Tuning a minibinder against a Pandoraea protein

The starting design is an 80-residue helical minibinder that lays its second helix across a largely helical surface of its target, an HTH iclR-type domain-containing protein from Pandoraea.

Target sequence: MDDARAGVARHDDDPGQAVQDLARLLQALGDGQREGREAMSLPRLAKRSALPMSTLLRYLSVLTDAGWVALDDSKRGVQLAHLTASGTAQLRSLDEQLDGGQSVVP

Starting binder: SPEEDREVKEIARGILKKLGYNPNITIIILQIILKGKPPRIQVRITRRLIREVEADPNPDPELLRVARRELRKAERKAAQ

Predicted starting complex, target first:
Amino acid sequence: MDDARAGVARHDDDPGQAVQDLARLLQALGDGQREGREAMSLPRLAKRSALPMSTLLRYLSVLTDAGWVALDDSKRGVQLAHLTASGTAQLRSLDEQLDGGQSVVP
Amino acid sequence: SPEEDREVKEIARGILKKLGYNPNITIIILQIILKGKPPRIQVRITRRLIREVEADPNPDPELLRVARRELRKAERKAAQ
């Protein structure tokens, strides 16, 4: 564990935090598409998801490789992001698991 | 507080157990956490995840299959 501690511990590498950050990222894209935005600039996405740009880029790298997000370049080199059909399905699956897993007993 | 840290850990593990029935989401989270880490550290994290999934009373065979594939990838990088 000592070697793993040295290579594991980054405060933003907590799996629970990652699930929440992923959910906020996908939800921001999904909300934007419901507002009529087919794609969202990365600066706006970082603001709406409350993620630092470096964190956002790490997540997007993984999500584009998985085919959940597509990136398009704009005329000025500003990247735009949108959910693919696969990403939309996965957003619904994630929302259902977070919501359906609750046992609400006030 | 120690109680808050424990609750956060248990909530995070509970989420991961639920995501174990959806291997696509769990693998994305693993890949996000692994991104940029040294290959030896990627191996250790992935082995730990597999052990926790196997300790689940209802482990998802598809999640294990995909997670083991990720482990082989990390092991190959570490051997280079």
């Amino acid at each position: 564990m000592d070697d793993a501690r040295a290579g594991v511990a980054r405060h933003d590498d907590d799996p629970g935090q990652a699930v929440q950050d992923l959910a906020r990222l996908l939800q921001a894209l999904g909300d934007g598409q419901r507002e009529g935005r087919e794609a969202m600039s990365l600066p706006r996405l970082a603001k709406r998801s409350a993620l630092p740009m470096s964190t956002l880029l790490r997540y997007l790298s993984v999500l584009t490789d998985a085919g959940w997000v597509a990136l398009d370049d704009s005329k000025r080199g500003v990247q735009l992001a949108h959910l693919t059909a696969s990403g939309t399905a996965q957003l619904r699956s994630l929302d259902e698991q977070l919501d359906g897993g609750q046992s609400v007993v006030p | 507080s120690p109680e808050e840290d424990r609750e956060v850990k248990e909530i995070a593990r509970g989420i991961l157990k639920k995501l174990g029935y959806n291997p696509n989401i769990t693998i994305i989270i693993l890949q996000i956490i692994l991104k940029g880490k040294p290959p030896r550290i990627q191996v250790r994290i992935t082995r730990r995840l597999i052990r926790e999934v196997e300790a689940d009373p209802n482990p998802d065979p598809e999640l294990l299959r995909v997670a083991r594939r990720e482990l082989r990838k990390a092991e190959r990088k570490a051997a280079q």

The binder's I25, I28, I29 and I32 cover a hydrophobic patch that includes target V19, L22, Y59, V62, L63, W68 and L94. At one edge, binder K37 forms a salt bridge with target D13. All structures and binding effects here, however plausible, are computed predictions and not measurements. Each step mutates the baseline, meaning the best design so far.

Step 1 makes E10R and K37W, which probably leave the binder holding the target more tightly. Binder position 10 has no steady contact before or after. In the loop following helix 2, W37 trades the lysine's salt bridge for packing against target R5 and D13. The pose shifts, bringing binder K18 onto target P15 and binder Y21 onto target V19. The broad ring may help, though neither mutation is tested alone. Both carry forward.

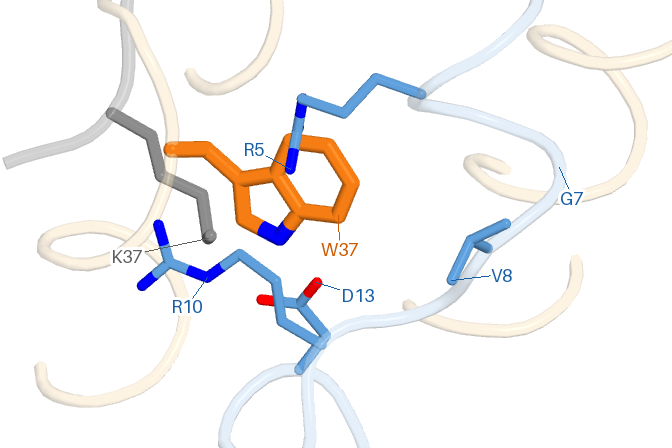
K37W beside target R5, V8 and D13, with the old side chain gray, the new one orange and target residues blue. These views use one predicted model apiece and draw its polar contacts as dashes; only those that persist from model to model count as bonds in the text.

In step 2, the interface after Y21S and W37R is plausibly as stable as before. Serine gives up the loop tyrosine's packing on target V19, L94 and Q97, only grazing Q97, while arginine replaces the tryptophan's packing with a salt bridge to target D13. Losses and gains may cancel, or neither ring may be essential. The baseline stays.

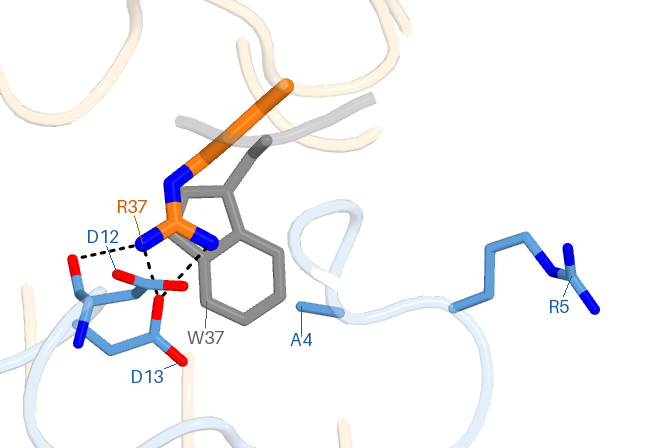
W37R with target A4, R5, D12 and D13.

The I11Y and Q31I substitutions of step 3 sharply reduce predicted affinity. Their own contacts change little: position 11 in helix 1 still brushes target D13, and position 31 in helix 2 still rests on target V62. The pose moves, however, pulling binder K18 off target P15 and V19 and placing binder E70 near target D65. Lost packing and repulsion between those acids could explain the drop.

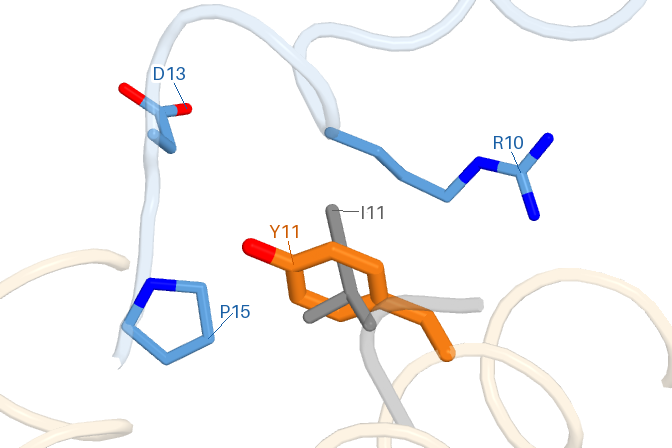
I11Y near target R10, D13 and P15.

With Y21T and I28L, the step 4 binder is expected to bind far less avidly than the baseline. Threonine loses the tyrosine's packing, much as serine does in step 2. In helix 2, leucine keeps target L22 and W68 but misses V62 and L63. Since the serine variant holds up, suspicion falls on leucine, whose branch sits farther from the backbone than isoleucine's.

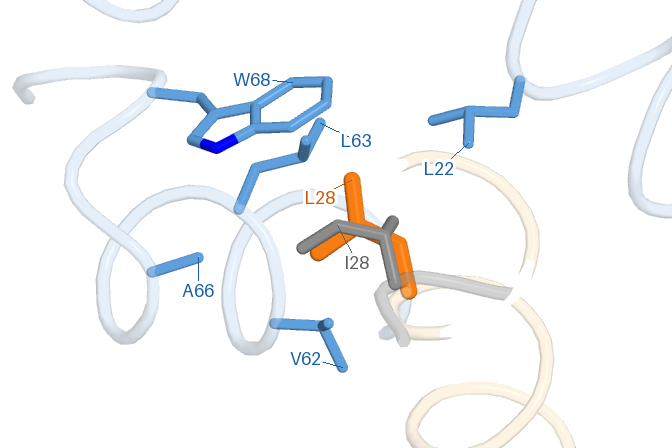
I28L among target L22, V62, L63 and W68.

Modelled binding after I29R and I33L, in step 5, is far worse than the baseline's. Binder I29 ordinarily nestles among target P15, A18, V19 and L22, with binder I33 against target D13. The variant cannot be placed reliably, so its contacts are unknown. A long, charged arginine in that nonpolar site is the likelier problem.

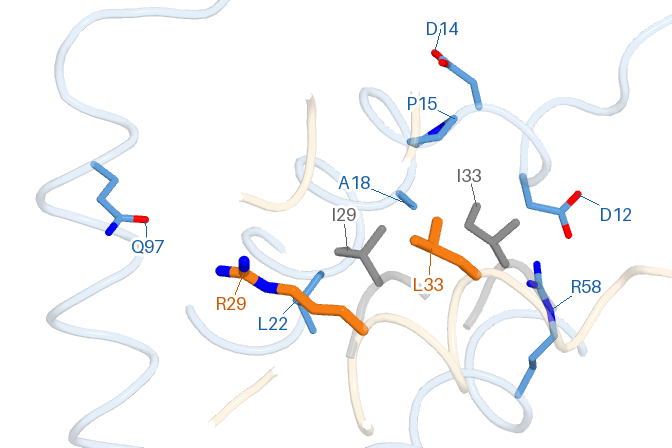
I29R and I33L laid onto the baseline's pose, near target P15, A18, L22 and R58.

As a result of I15A and I29R in step 6, predicted affinity falls steeply. Alanine shortens a helix 1 side chain that leans on target P15, and again no dependable pose emerges. The arginine shared with step 5 strengthens the case against burying a charge at position 29, without isolating it.

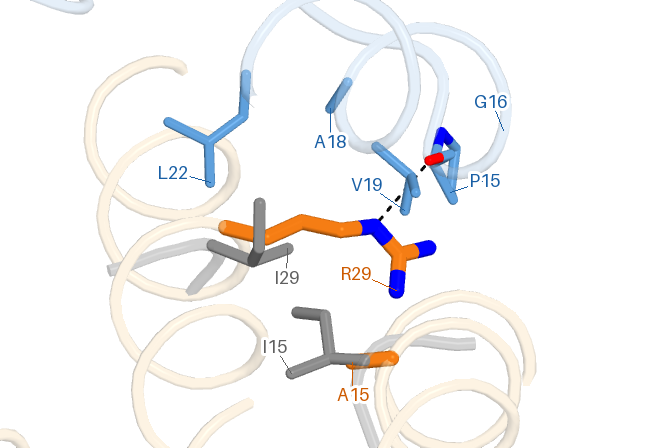
I15A and I29R with target P15, A18, V19 and L22.

Step 7 brings I11H and W37I, which probably leave the binder attached much less tightly. Where I11 only skims the target, histidine packs against target D13 and hydrogen-bonds to its backbone. Isoleucine at 37, though, keeps none of the tryptophan's hold on target R5 and D13. The new bond apparently cannot make up for a disengaged loop residue.

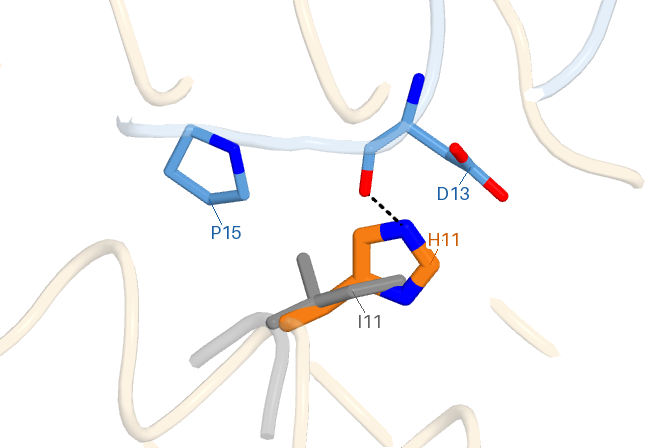
I11H beside target D13 and P15.

After I28D and R40N in step 8, the modelled interface is far less stable, with no trustworthy pose. Binder R40, in helix 3, has no lasting target contact to lose, whereas I28 sits against target L22, V62, L63 and W68. Aspartate there would have to shed water with no positive partner in return, making it the likely cause.

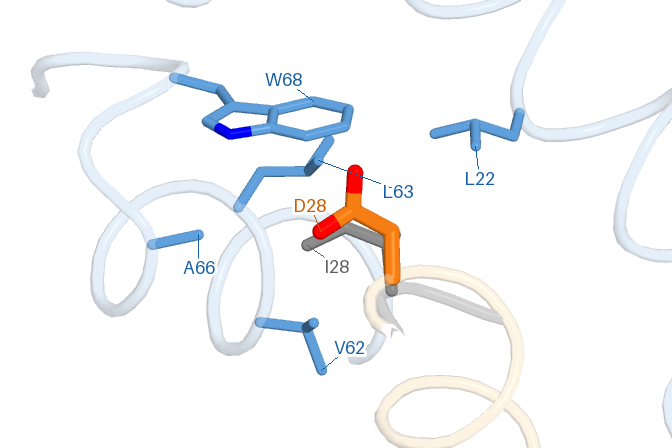
I28D laid onto the baseline's pose, among target L22, V62, L63 and W68.

The I28V and G36L substitutions of step 9 enhance predicted affinity. Valine keeps isoleucine's branching next to the backbone and still meets target V62 and W68, though it lets go of L22 and L63. At the end of helix 2, where glycine hardly reaches target R58, leucine packs against target D12, D13 and R58. Even charged residues offer carbon surfaces, and covering them may drive the gain. Both mutations join the baseline.

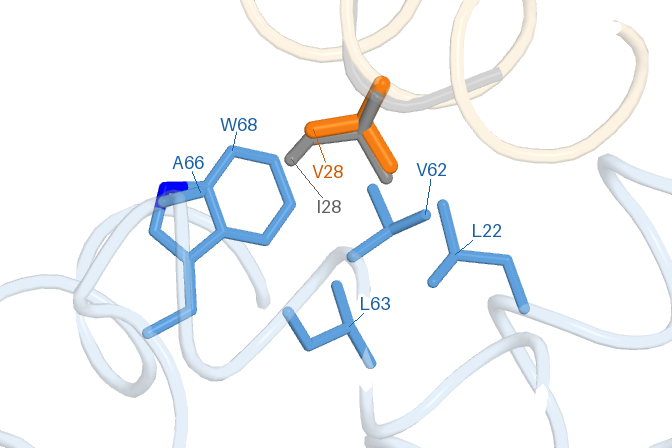
I28V among target L22, V62, L63 and W68.

In step 10, the binder with I11G and G14L is expected to bind much less avidly than this baseline. Binder I11 now rests on target D13, and binder G14 lies just against target P15. The variant finds no convincing placement. Glycine at 11 removes packing and may loosen helix 1, while leucine at 14 may crowd a close approach.

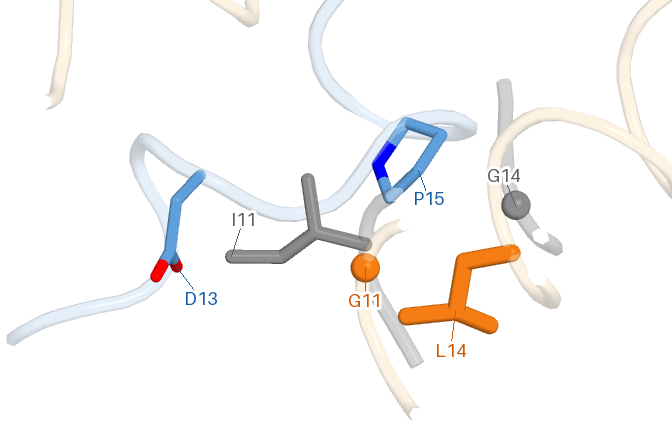
I11G and G14L beside target D13 and P15.

Computed binding after G14F and Q31F, in step 11, is far worse than the baseline's. Large rings replace the glycine facing target P15 and the glutamine lying on target V62, and the pose becomes uncertain. As in step 10, there may be too little room at position 14, although the partner mutation could contribute in either case.

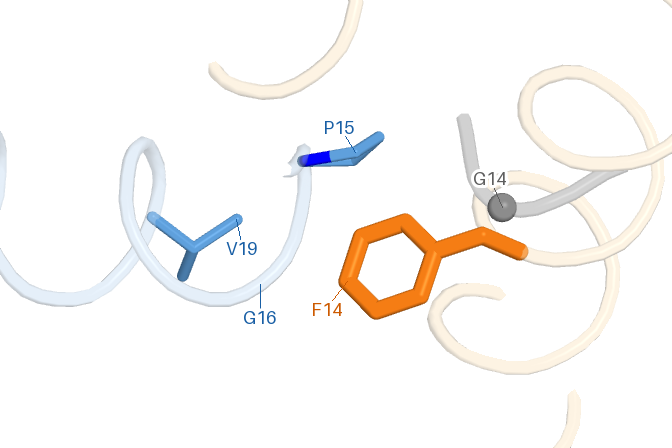
G14F near target P15, G16 and V19.

As a result of L36G and W37F in step 12, predicted affinity decreases. Returning to glycine surrenders the leucine's packing on target D12, D13 and R58. Phenylalanine merely grazes target D13, whereas tryptophan in this baseline covers target R5, V8 and D13. A salt bridge between binder R10 and target D13 also goes. Together these losses suggest that covering this charged edge matters.

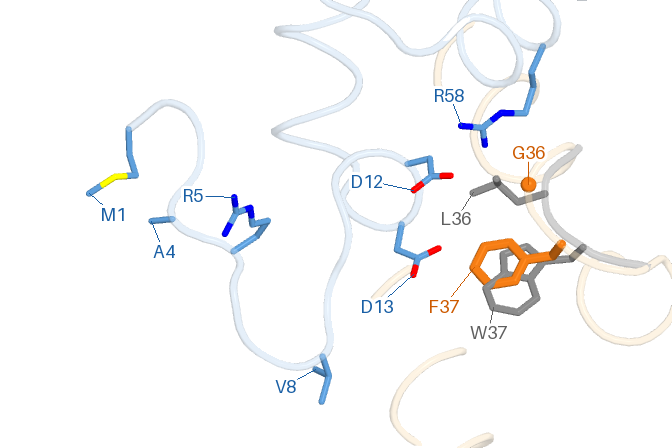
L36G and W37F with target R5, V8, D12, D13 and R58.

Step 13 makes R44K alone, which probably leaves the binder holding on about as tightly. Neither side chain at this helix 3 position steadily touches the target, and the positive charge is preserved. Binder V28 picks up packing on target L22 with no clear benefit, so the baseline keeps R44.

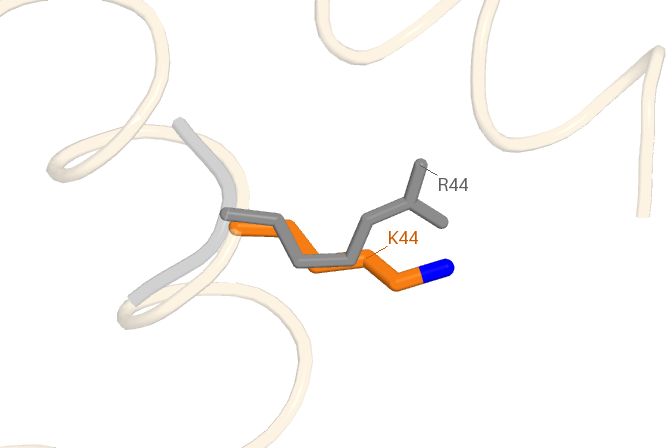
R44K, with no target residue close enough to be drawn.

The interface after R10Y and I25S, in step 14, is predicted to be much less stable. Binder R10 pairs with target D13, despite lying near the like-charged target R5, and binder I25 fits against target L22, W68 and L94. No reliable pose remains to inspect. Tyrosine removes the charge and serine removes hydrophobic bulk, and either loss could be costly.

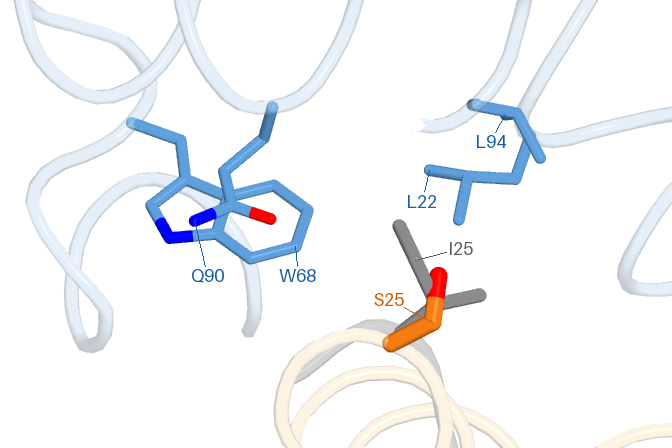
I25S laid onto the baseline's pose, near target L22, W68, Q90 and L94.

In step 15, the G20L and Y21L substitutions greatly reduce computed affinity. In the loop between helices 1 and 2, position 20 loses its backbone hydrogen bond to target Q97, and position 21 keeps target Q97 but leaves V19 and L94. The pose shifts, and binder I25 comes off target W68. Glycine may allow a turn that leucine adopts poorly.

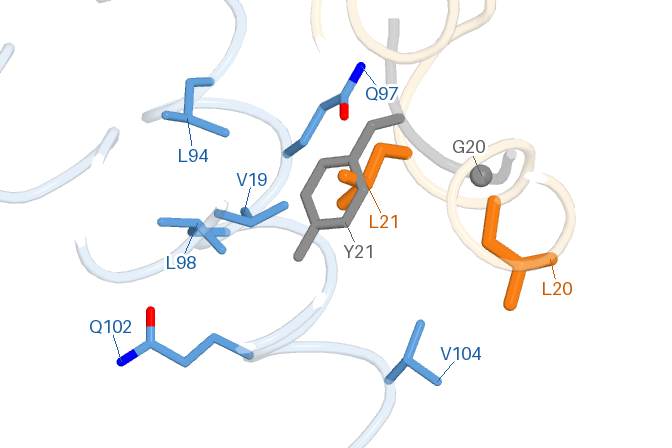
G20L and Y21L near target V19, L94 and Q97.

With E4Y and R10Y, the step 16 binder is expected to bind far less avidly than the baseline, and its placement is unresolved. Binder E4 has no steady target contact, which points to losing R10's salt bridge with target D13. That fits step 14 too, although an effect of E4Y on helix 1 cannot be excluded.

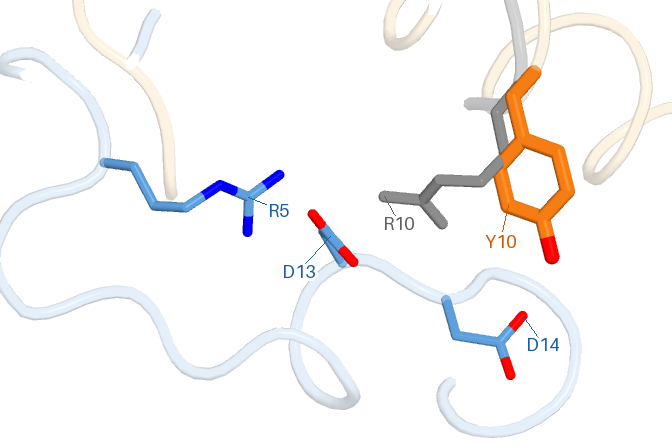
R10Y laid onto the baseline's pose, beside target R5, D13 and D14.

Modelled binding after G20R and Y21H, in step 17, is much worse than the baseline's. At stake again are the glycine's backbone bond to target Q97 and the tyrosine's packing on target V19, L94 and Q97. Without a credible pose the cause is uncertain, but both variants that replace G20 fare badly, while the Y21S variant that keeps it holds level.

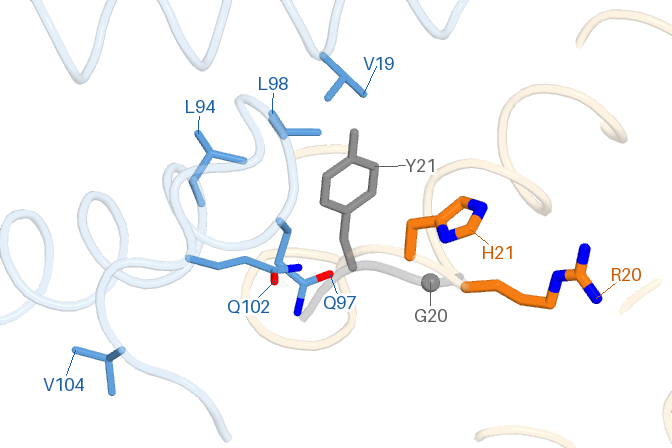
G20R and Y21H near target V19, L94 and Q97.

As a result of L19T in step 18, predicted affinity increases. Leucine at the end of helix 1 has no steady contact in the baseline, whereas T19 makes a backbone hydrogen bond to target Q97, taking over from binder G20. Binder K18, N24 and I33 gain packing on target G16, Q90 and P15 respectively, while binder K18 and Y21 leave target V19. This lone mutation earns the credit, perhaps by letting its neighbors settle, and enters the baseline.

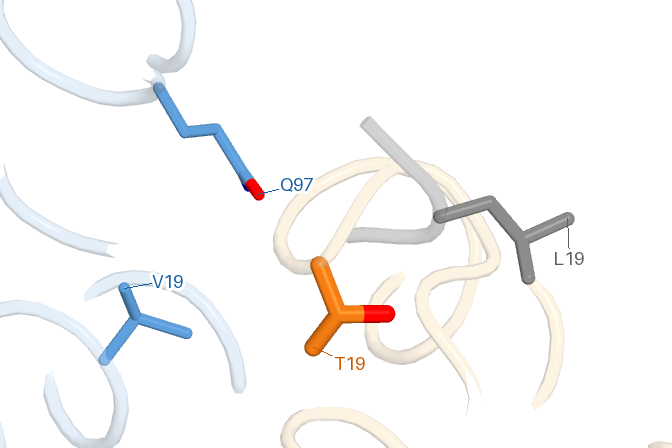
L19T near target V19 and Q97, with the old binder laid onto the new pose.

Step 19 makes T19Y and L36E, which are predicted to leave the binder gripping far less tightly. Tyrosine loses the backbone bond to target Q97. Glutamate forms a salt bridge with target R58 but gives up the leucine's packing on target D12 and D13, acids that may repel it. Target R58 also loses its backbone hydrogen bond with binder I32 and its packing with binder K35.

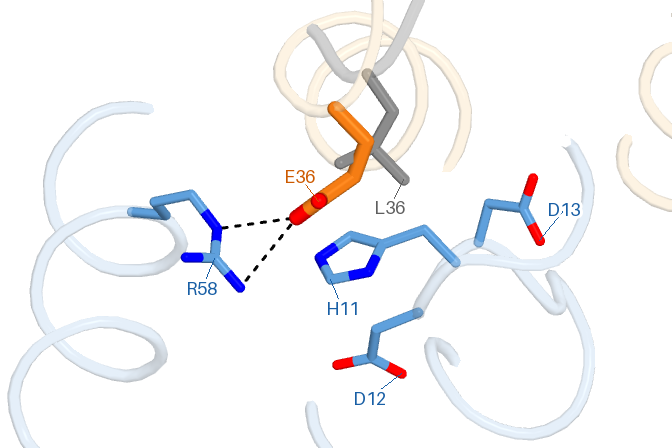
L36E among target H11, D12, D13 and R58.

The best design overall comes from step 18. It carries E10R, L19T, I28V, G36L and K37W, has a confidently modelled interface, and is predicted to bind far better than the start.

Final binder: SPEEDREVKRIARGILKKTGYNPNITIVILQIILKLWPPRIQVRITRRLIREVEADPNPDPELLRVARRELRKAERKAAQ

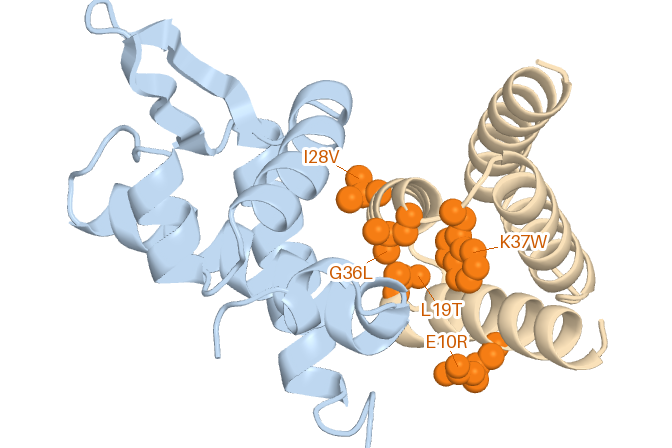
The whole final complex, with the target pale blue, the binder pale orange and side chains that differ from the start as orange spheres.

Against this target, the predictions favor a helix 2 face of branched hydrophobic side chains: binder I25 on target L94, V28 on target V62 and W68, I29 on target A18, V19 and L22, and I32 on target Y59 and V62. At the charged edge around target D12, D13 and R58, they favor leucine at binder position 36 and a far-reaching side chain at 37, either tryptophan or possibly arginine. They also favor keeping arginine at 10, threonine at 19 by target Q97, and glycine at 14 and 20.

The predictions disfavor charged or small polar residues in the hydrophobic face, leucine at 28, bulk at 14 or 20, and an acid at 36. Most of these preferences come from paired mutations, so they are less certain than the one for threonine at 19. A new hydrogen bond or salt bridge does not appear to be enough when the surrounding packing is lost.